# Minibinder variants against UPF0102 protein SAMN02927928_3074

The target is UPF0102 protein SAMN02927928_3074.

Target sequence: MDKALRGAKAHKRGHLAEYVALIHLMLKGYRILGFRLKMPQGEIDILAQKGTRLHLVEVKQRRSHEEAFETVSTIQQERLWQAGLALLEKKPRLRKLDLVIDLYTIAPGQWPRHQINAFEKIERF

Starting minibinder sequence: MSVKEILNKLAKEKSEQLKKSSTEEAEYNRGELAVIIKMAEKSGIEFGFENKDDDLLAAKKLAKKL

Folding the sequences together gives this model.
């Protein structure tokens, strides 16, 4: 077992960020369909639905919102899209939903930010 | 509204939805309730639920695994 995985679990004691995001999304009317979903393509932090959209919500906690946003590489965006597409294939009930990737960022001393569809058309290459 | 009031309101809402849920919706509602319970636990908030149905107990069990 990779020590990086165990290190990530140790950091989850401070994972209040994920629970804050989940509560906040519920208050905004989102249905939480899953969280910490491990896929071959990568982990999905939060899977949520509101209306006709299926939201893949990436949660980042950094010193600033700008730093958090900058940490989401094109490679990570691609892995999230592929994981979401795999979910649509696997679960027929989700197949008709519009897949979007959101960014939920938390910085000390600041209100959380929820950017819906933060990486629109990330596959434009 | 305080964190305790917010979590109690959400918990009550999801518990009510659990009672009306189809099998698949119940799974989602139970997961959501488990998150609410876990958040309350991390915040030092104790819920006082009178609801003793199996779905609430299952949500509490899920919360322990979070």
């Amino acid at each position: 077992m990779d020590k990086a995985l165990r290190g990530a679990k140790a950091h989850k004691r401070g994972h209040l960020a994920e629970y804050v995001a989940l509560i906040h999304l519920m208050l905004k009317g989102y249905r939480i369909l899953g969280f910490r979903l491990k896929m071959p393509q990568g982990e999905i932090d939060i899977l949520a639905q509101k209306g006709t959209r299926l939201h893949l919500v990436e949660v980042k906690q950094r010193r600033s919102h700008e730093e958090a946003f900058e940490t989401v590489s094109t490679i990570q965006q691609e892995r999230l899209w592929q994981a979401g597409l795999a979910l649509l294939e696997k679960k027929p009930r989700l197949r008709k939903l519009d897949l979007v990737i959101d960014l939920y960022t938390i910085a000390p001393g600041q209100w959380p930010r929820h950017q819906i569809n933060a990486f629109e058309k990330i596959e434009r290459f | 509204m305080s964190v305790k009031e917010i979590l109690n309101k959400l918990a009550k809402e999801k518990s009510e939805q659990l009672k009306k849920s189809s099998t698949e919706e119940a799974e989602y509602n139970r997961g959501e309730l488990a998150v609410i319970i876990k958040m309350a636990e991390k915040s030092g908030i104790e819920f006082g639920f009178e609801n003793k149905d199996d779905d609430l107990l299952a949500a509490k069990k899920l919360a322990k695994k979070l």

All structures and all effects on binding described here are computed predictions rather than measurements.

## Helix 2 and the loop leading into it

The first mutant carries p.Val35Ile in binder helix 2, and the modelled interface improves. Valine rests against Leu22 and Met26 on a target helix. Isoleucine keeps these contacts and also reaches target Tyr19 and Ile32. Both side chains are β-branched and nonpolar, so the extra carbon probably fills this hydrophobic patch more completely without altering its chemistry. The mutant becomes the current lead.

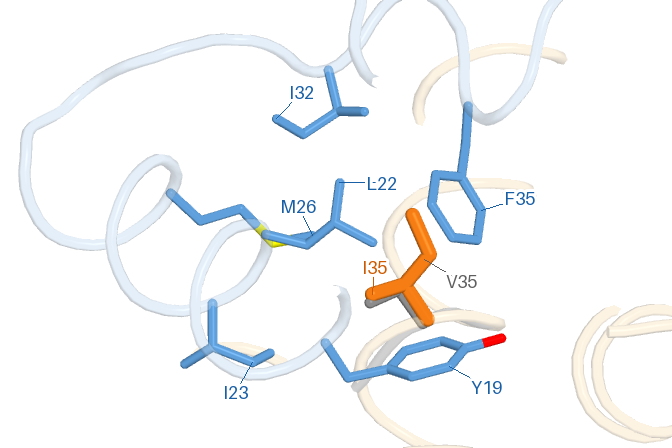
The p.Val35Ile change, with the old side chain in gray, the new one in orange, and target Tyr19, Leu22, Ile23, Met26, Ile32 and Phe35 in blue. Dashes in these pictures mark polar contacts in a single prediction; the text counts only contacts that most of the models share.

With p.Glu32Leu, a turn earlier on the same helix, the modelled interface deteriorates sharply. Binder Glu32 lies against target Met26 and Ile32, forms a salt bridge with target Arg31 and hydrogen-bonds to the backbone of that Ile32. Leucine can make neither polar interaction, which may be why the binder adopts a different pose, with Leu32 against target Gln61 and Ile106. The change is dropped.

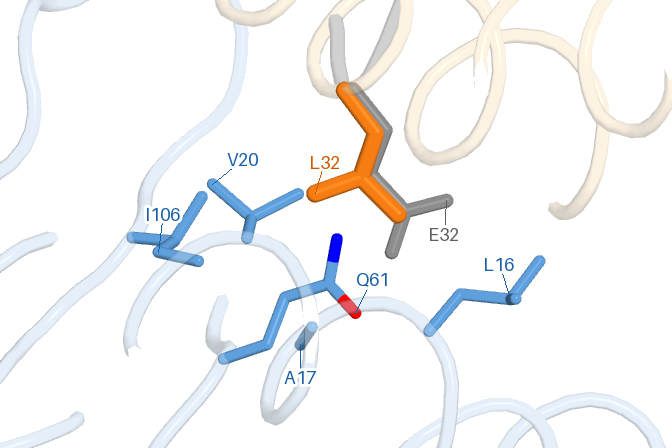
The p.Glu32Leu change, with the old binder laid onto the new pose near target Leu16, Ala17, Val20, Gln61 and Ile106.

The change p.Thr23Gly, in the binder loop before helix 2, improves the modelled interface. Neither threonine nor glycine has a lasting contact with the target, so the contacts do not explain the gain. Glycine might ease the turn into the helix. The current lead now carries Gly23 along with Ile35.

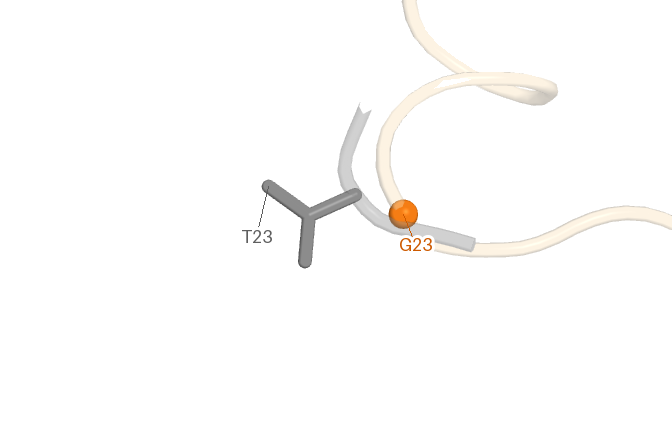
The p.Thr23Gly change, with no target residue close enough to be drawn.

When p.Tyr28Ser is made in helix 2, the modelled interface deteriorates severely. The binder's tyrosine lies across Arg31 and Leu33 on a target strand, whereas the serine mutant cannot be placed on the target with confidence. Serine is probably too small to cover the leucine and the nonpolar stem of the arginine. The current lead keeps Tyr28.

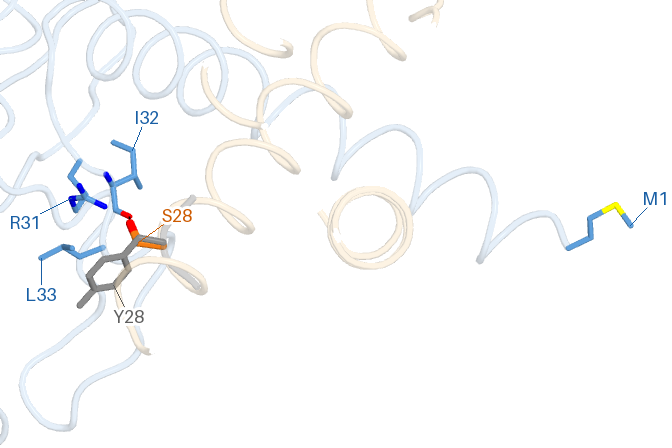
The p.Tyr28Ser change beside target Met1, Arg31, Ile32 and Leu33.

At the same position, p.Tyr28Trp leaves the modelled interface about level. Tryptophan preserves the contacts with target Arg31 and Leu33 and extends to Arg93, while elsewhere binder Leu10 loses touch with target Ile23. A larger aromatic ring appears able to do the tyrosine's job, but it brings no net benefit and is not carried forward.

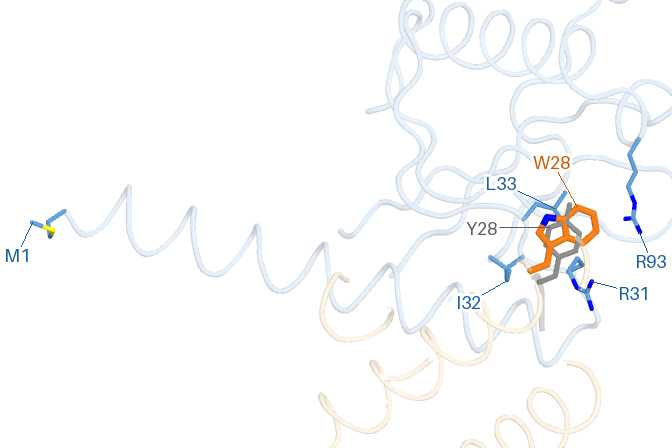
The p.Tyr28Trp change among target Met1, Arg31, Ile32, Leu33 and Arg93.

The pair p.Ile36Met and p.Lys38Leu, further along helix 2, makes the modelled interface deteriorate greatly. In the current lead, Ile36 meets target Met26 and Lys38 lies along target Tyr19, but the mutant has no reliable pose. Methionine may fit less well than the compact isoleucine, or leucine may be a poor substitute for the long, charged lysine. The effects cannot be separated, and both changes are discarded.

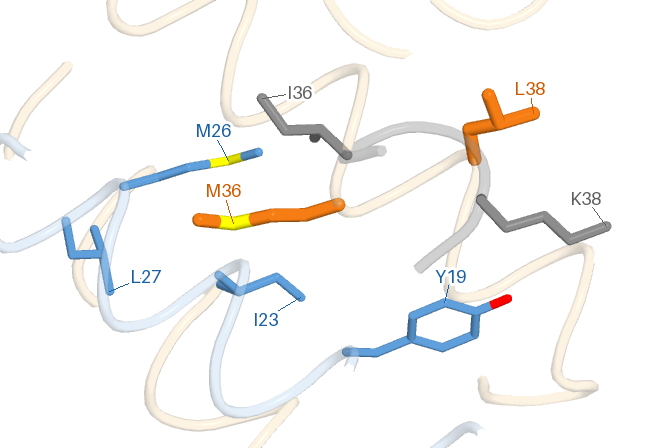
The p.Ile36Met and p.Lys38Leu changes with target Tyr19, Ile23, Met26 and Leu27.

## The target strand around Arg31

After p.Glu25Gln, near the start of binder helix 2, the modelled interface is essentially unchanged. Glutamate only grazes target Arg31, while glutamine forms a hydrogen bond with it. A hydrogen bond at the edge of an interface competes with water, which could explain why this one adds so little. Glu25 stays in the current lead.

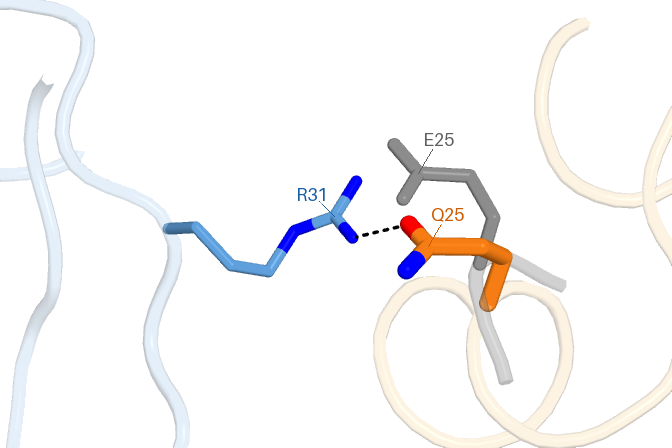
The p.Glu25Gln change next to target Arg31.

Combining p.Glu32Leu with the reversion p.Ile35Val, the next mutant has a modelled interface that deteriorates heavily, and its placement is uncertain. It gives up the glutamate's polar links to target Arg31 and the Ile32 backbone, and shortens the side chain facing target Tyr19, Leu22 and Met26. Leucine at binder position 32 already fares badly alone, and restoring the less favored valine does not rescue it. The current lead stands.

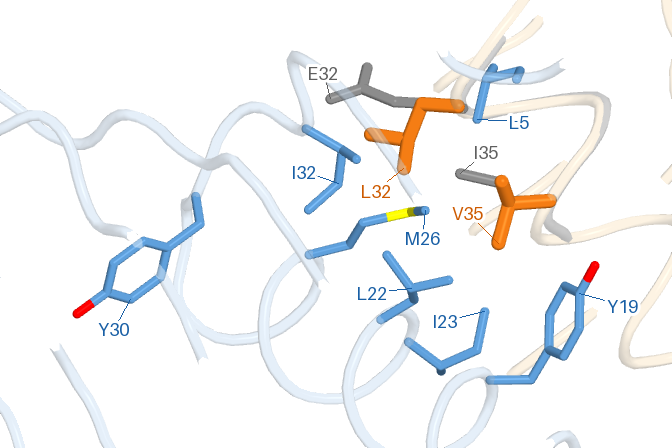
The p.Glu32Leu and p.Ile35Val mutant laid onto the earlier design's pose, with target residues including Tyr19, Leu22, Met26 and Ile32.

Together, p.Asn29Ala in helix 2 and p.Gly48Asp in a binder loop improve the modelled interface. Binder Asn29 hydrogen-bonds to target Arg31, which alanine scarcely reaches, and position 48 has no stable target contact before or after. Elsewhere, binder Glu24 gains a salt bridge with target Lys91, and binder Glu32 now rests against Arg31 as well as pairing with its charge. Removing the asparagine may let the arginine settle against Glu32, though neither change can be credited alone. Both enter the current lead.

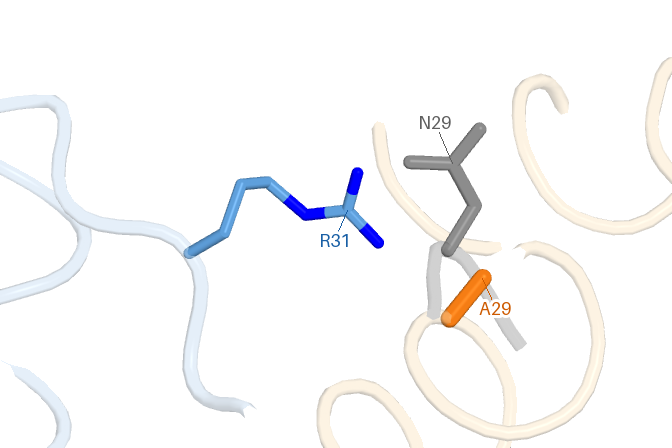
The p.Asn29Ala change beside target Arg31.

With p.Glu32Met in helix 2 and p.Lys64Glu in helix 3, the modelled interface deteriorates steeply. No dependable pose emerges. Methionine could in principle imitate the glutamate's nonpolar contacts with target Met26, Arg31 and Ile32, but not its salt bridge or its bond to the backbone. Binder Lys64 has no lasting target contact, making position 32 the likelier cause. Neither change is kept.

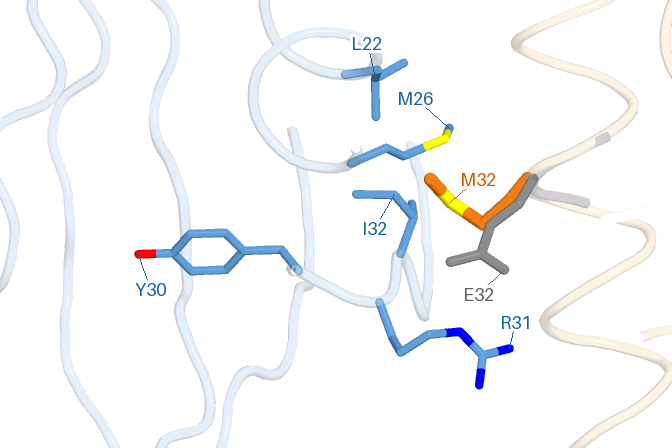
The p.Glu32Met change laid onto the earlier design's pose, with target Leu22, Met26, Tyr30, Arg31 and Ile32.

Another mutant joins p.Gln17Lys in helix 1 to p.Glu32Lys, and the modelled interface deteriorates drastically. In the current lead, Gln17 just brushes target Arg31 while Glu32 pairs with it. The mutant would bring positive charges toward that arginine while removing an acidic partner, a plausible reason why the prediction finds no convincing placement. The pair is rejected.

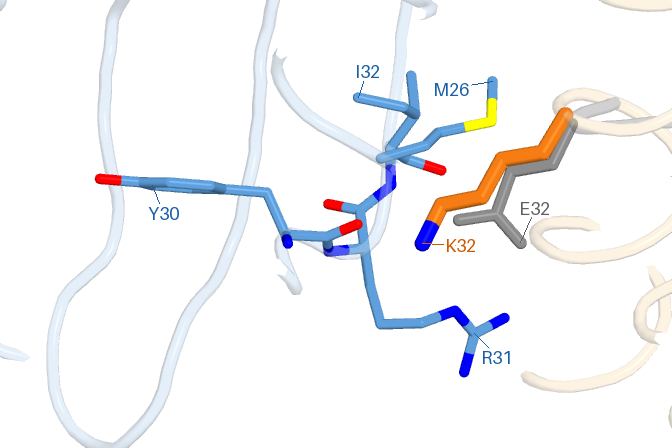
The p.Glu32Lys change laid onto the earlier design's pose, with target Met26, Tyr30, Arg31 and Ile32.

Under p.Tyr28His, the modelled interface holds steady. The binder's tyrosine now leans on target Leu33, and histidine does the same. Taken with the serine and tryptophan mutants, this suggests that position 28 needs a flat ring or comparable bulk over the strand, with the exact ring mattering little. Tyrosine is retained.

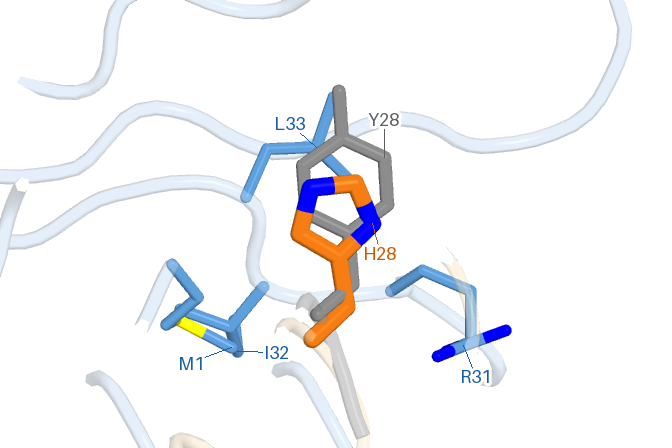
The p.Tyr28His change near target Met1, Arg31, Ile32 and Leu33.

## The hydrophobic face of the target helix

Introducing p.Met39Lys late in binder helix 2 causes the modelled interface to deteriorate sharply. Methionine spans target Leu16, Tyr19 and Ile23. Lysine keeps only the Tyr19 contact, in a different pose. The side chains are similarly long and flexible, so the likely problem is the cost of putting a charge on this nonpolar surface. The current lead keeps Met39.

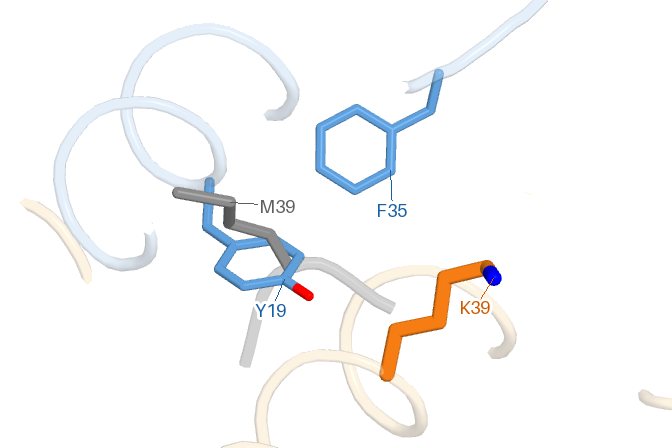
The p.Met39Lys change, with the old binder laid onto the new pose near target Tyr19 and Phe35.

When p.Leu10Trp in helix 1 accompanies p.Glu32Leu, the modelled interface deteriorates by a wide margin. Binder Leu10 sits against target Ile23, Met26 and Leu27. In the mutant's altered pose, Trp10 meets target Leu16, Tyr19, Val20 and Ile23, while Leu32 leaves the strand for target Leu16, Ala17, Gln61 and Ile106. Since p.Glu32Leu displaces the binder by itself, this says little about the tryptophan. Both changes are set aside.

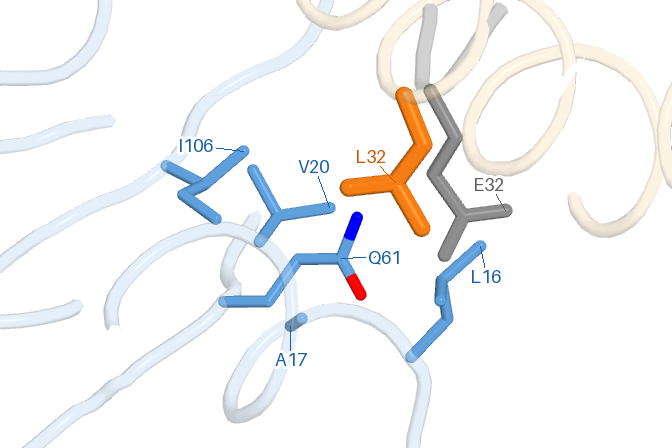
The p.Glu32Leu change beside target Leu16, Ala17, Val20, Gln61 and Ile106, with the old binder laid onto the new pose.

For p.Ile36Trp with p.Met39Arg, both in helix 2, the modelled interface deteriorates severely. The binder's position on the target becomes uncertain. Tryptophan may crowd the place where isoleucine meets target Met26, and arginine would bring a charge to the patch formed by target Leu16, Tyr19 and Ile23. The latter echoes the lysine mutant, but either change could be responsible, and neither is adopted.

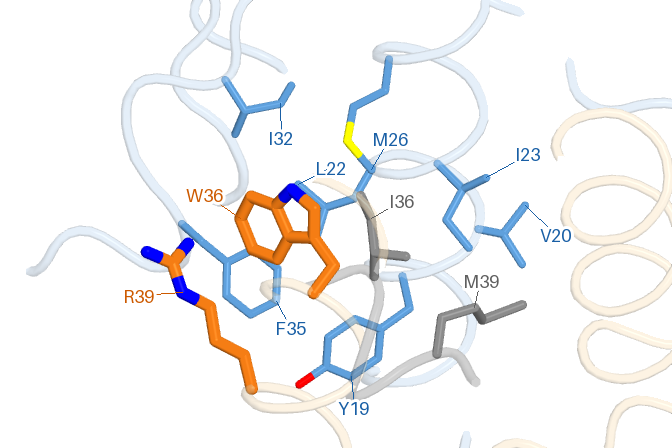
The p.Ile36Trp and p.Met39Arg changes, with target residues including Tyr19, Val20, Ile23 and Met26.

## The rim, the central patch and helix 3

The change p.Gln17Trp in binder helix 1 leaves the modelled interface much as it is. Like glutamine, tryptophan makes only glancing contact with target Arg31. The position seems too peripheral for a large ring to find useful surface, and the current lead keeps its glutamine.

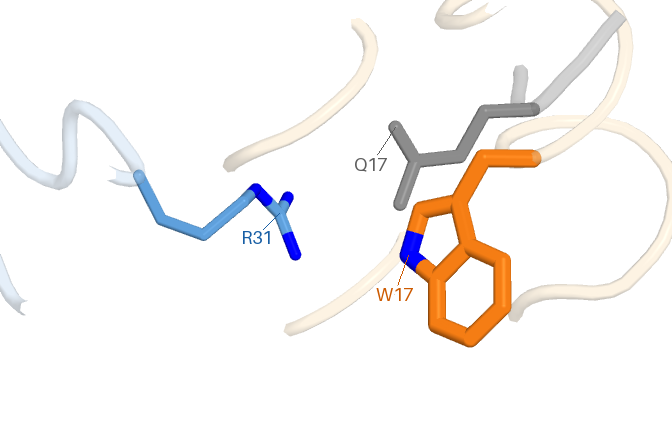
The p.Gln17Trp change near target Arg31.

With p.Glu25Trp in helix 2 and p.Lys65Gly in helix 3, the modelled interface shows no clear shift. In the current lead, Glu25 forms a salt bridge with target Arg31, whereas tryptophan lies against target Arg31 and Arg93. Binder Lys65 has no regular partner on the target, and glycine only skims target Lys9. Contact between the ring and the arginines may offset the lost charge pair. Neither change is carried forward.

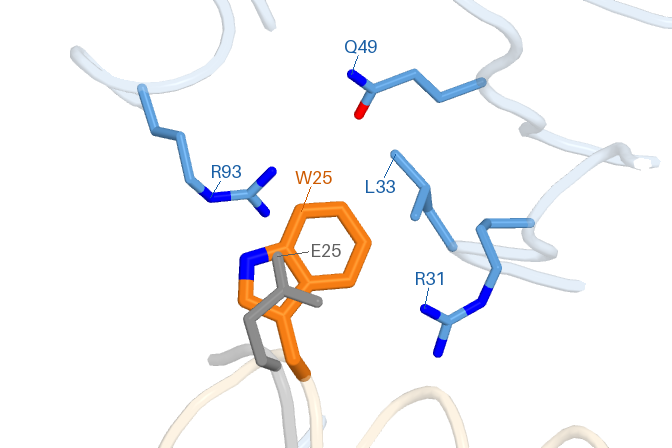
The p.Glu25Trp change among target Arg31, Leu33, Gln49 and Arg93.

Pairing p.Ile35Phe in helix 2 with p.Lys64Asp in helix 3 makes the modelled interface deteriorate greatly. Binder Ile35 fits against target Tyr19, Leu22 and Met26, while binder Lys64 has no persistent target contact. The mutant yields no trustworthy pose. A rigid phenyl ring may be too large for a site that suits isoleucine, though aspartate could also unsettle helix 3. The current lead is unchanged.

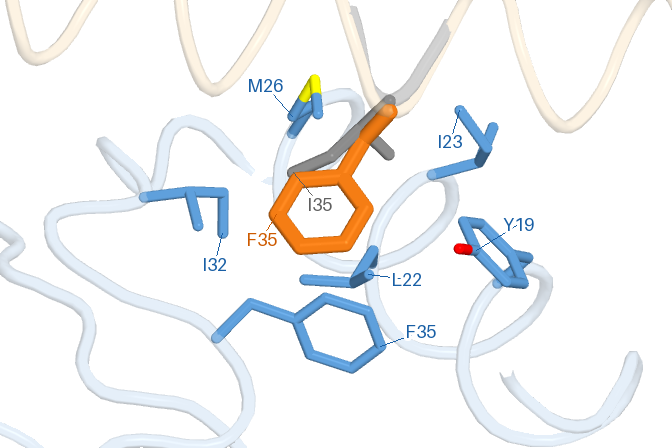
The p.Ile35Phe change laid onto the earlier design's pose, with target residues including Tyr19, Leu22, Ile23, Met26 and Ile32.

A mutant with p.Leu56Phe and p.Leu62Val, both in binder helix 3, improves the modelled interface. Neither position engages the target consistently before or after, so the contacts offer no explanation. An adjustment of the binder's own packing is possible, and the share of each change is unknown. Both join the current lead.

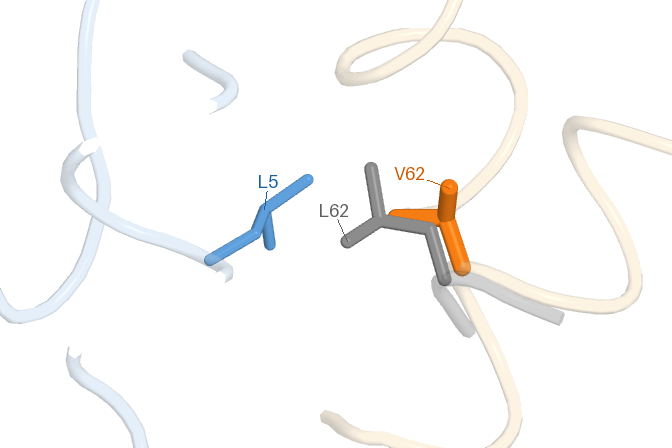
The p.Leu62Val change with target Leu5.

## The whole interface

The best design of the series carries p.Thr23Gly, p.Asn29Ala, p.Val35Ile, p.Gly48Asp, p.Leu56Phe and p.Leu62Val. Its modelled interface improves greatly on that of the starting design and is predicted with confidence.

Final minibinder sequence: MSVKEILNKLAKEKSEQLKKSSGEEAEYARGELAIIIKMAEKSGIEFDFENKDDDFLAAKKVAKKL

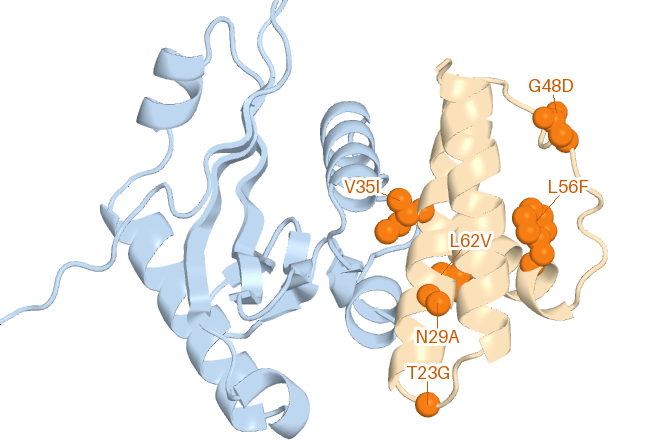
The whole final complex, with the target in pale blue, the binder in pale orange and the side chains that differ from the start as orange spheres.

The predictions favor a binder that covers the target helix with medium-sized nonpolar side chains. On binder helix 2, Ile35 meets target Tyr19, Leu22 and Met26 and does better than valine. Binder Ile36 meets target Met26, and binder Met39 spans target Leu16, Tyr19 and Ile23. From helix 1, binder Ile6, Leu7 and Leu10 together cover target Ile23, Met26 and Leu27, while binder Lys38, Lys42 and Leu66 gather around target Tyr19.

At the adjoining strand, the predictions favor glutamate at binder position 32, where it pairs with target Arg31 and hydrogen-bonds to the backbone of target Ile32. Every mutant lacking it fares far worse. Binder position 28 suits an aromatic ring over target Leu33, with tyrosine, tryptophan and histidine about equal. Binder Glu24 supplies an acidic partner for target Lys91 and Arg93. Binder positions 17 and 25 accept some substitutions without benefit, whereas changes in the loops and helix 3 can accompany gains without directly engaging the target.

The clearest things to avoid, on these predictions, are replacing binder Glu32, shrinking position 28 to serine and putting a positive charge at position 39. Bulky aromatics at binder positions 35 and 36 also look unfavorable, as does Met36 together with Leu38, although that evidence comes only from mutants with paired changes.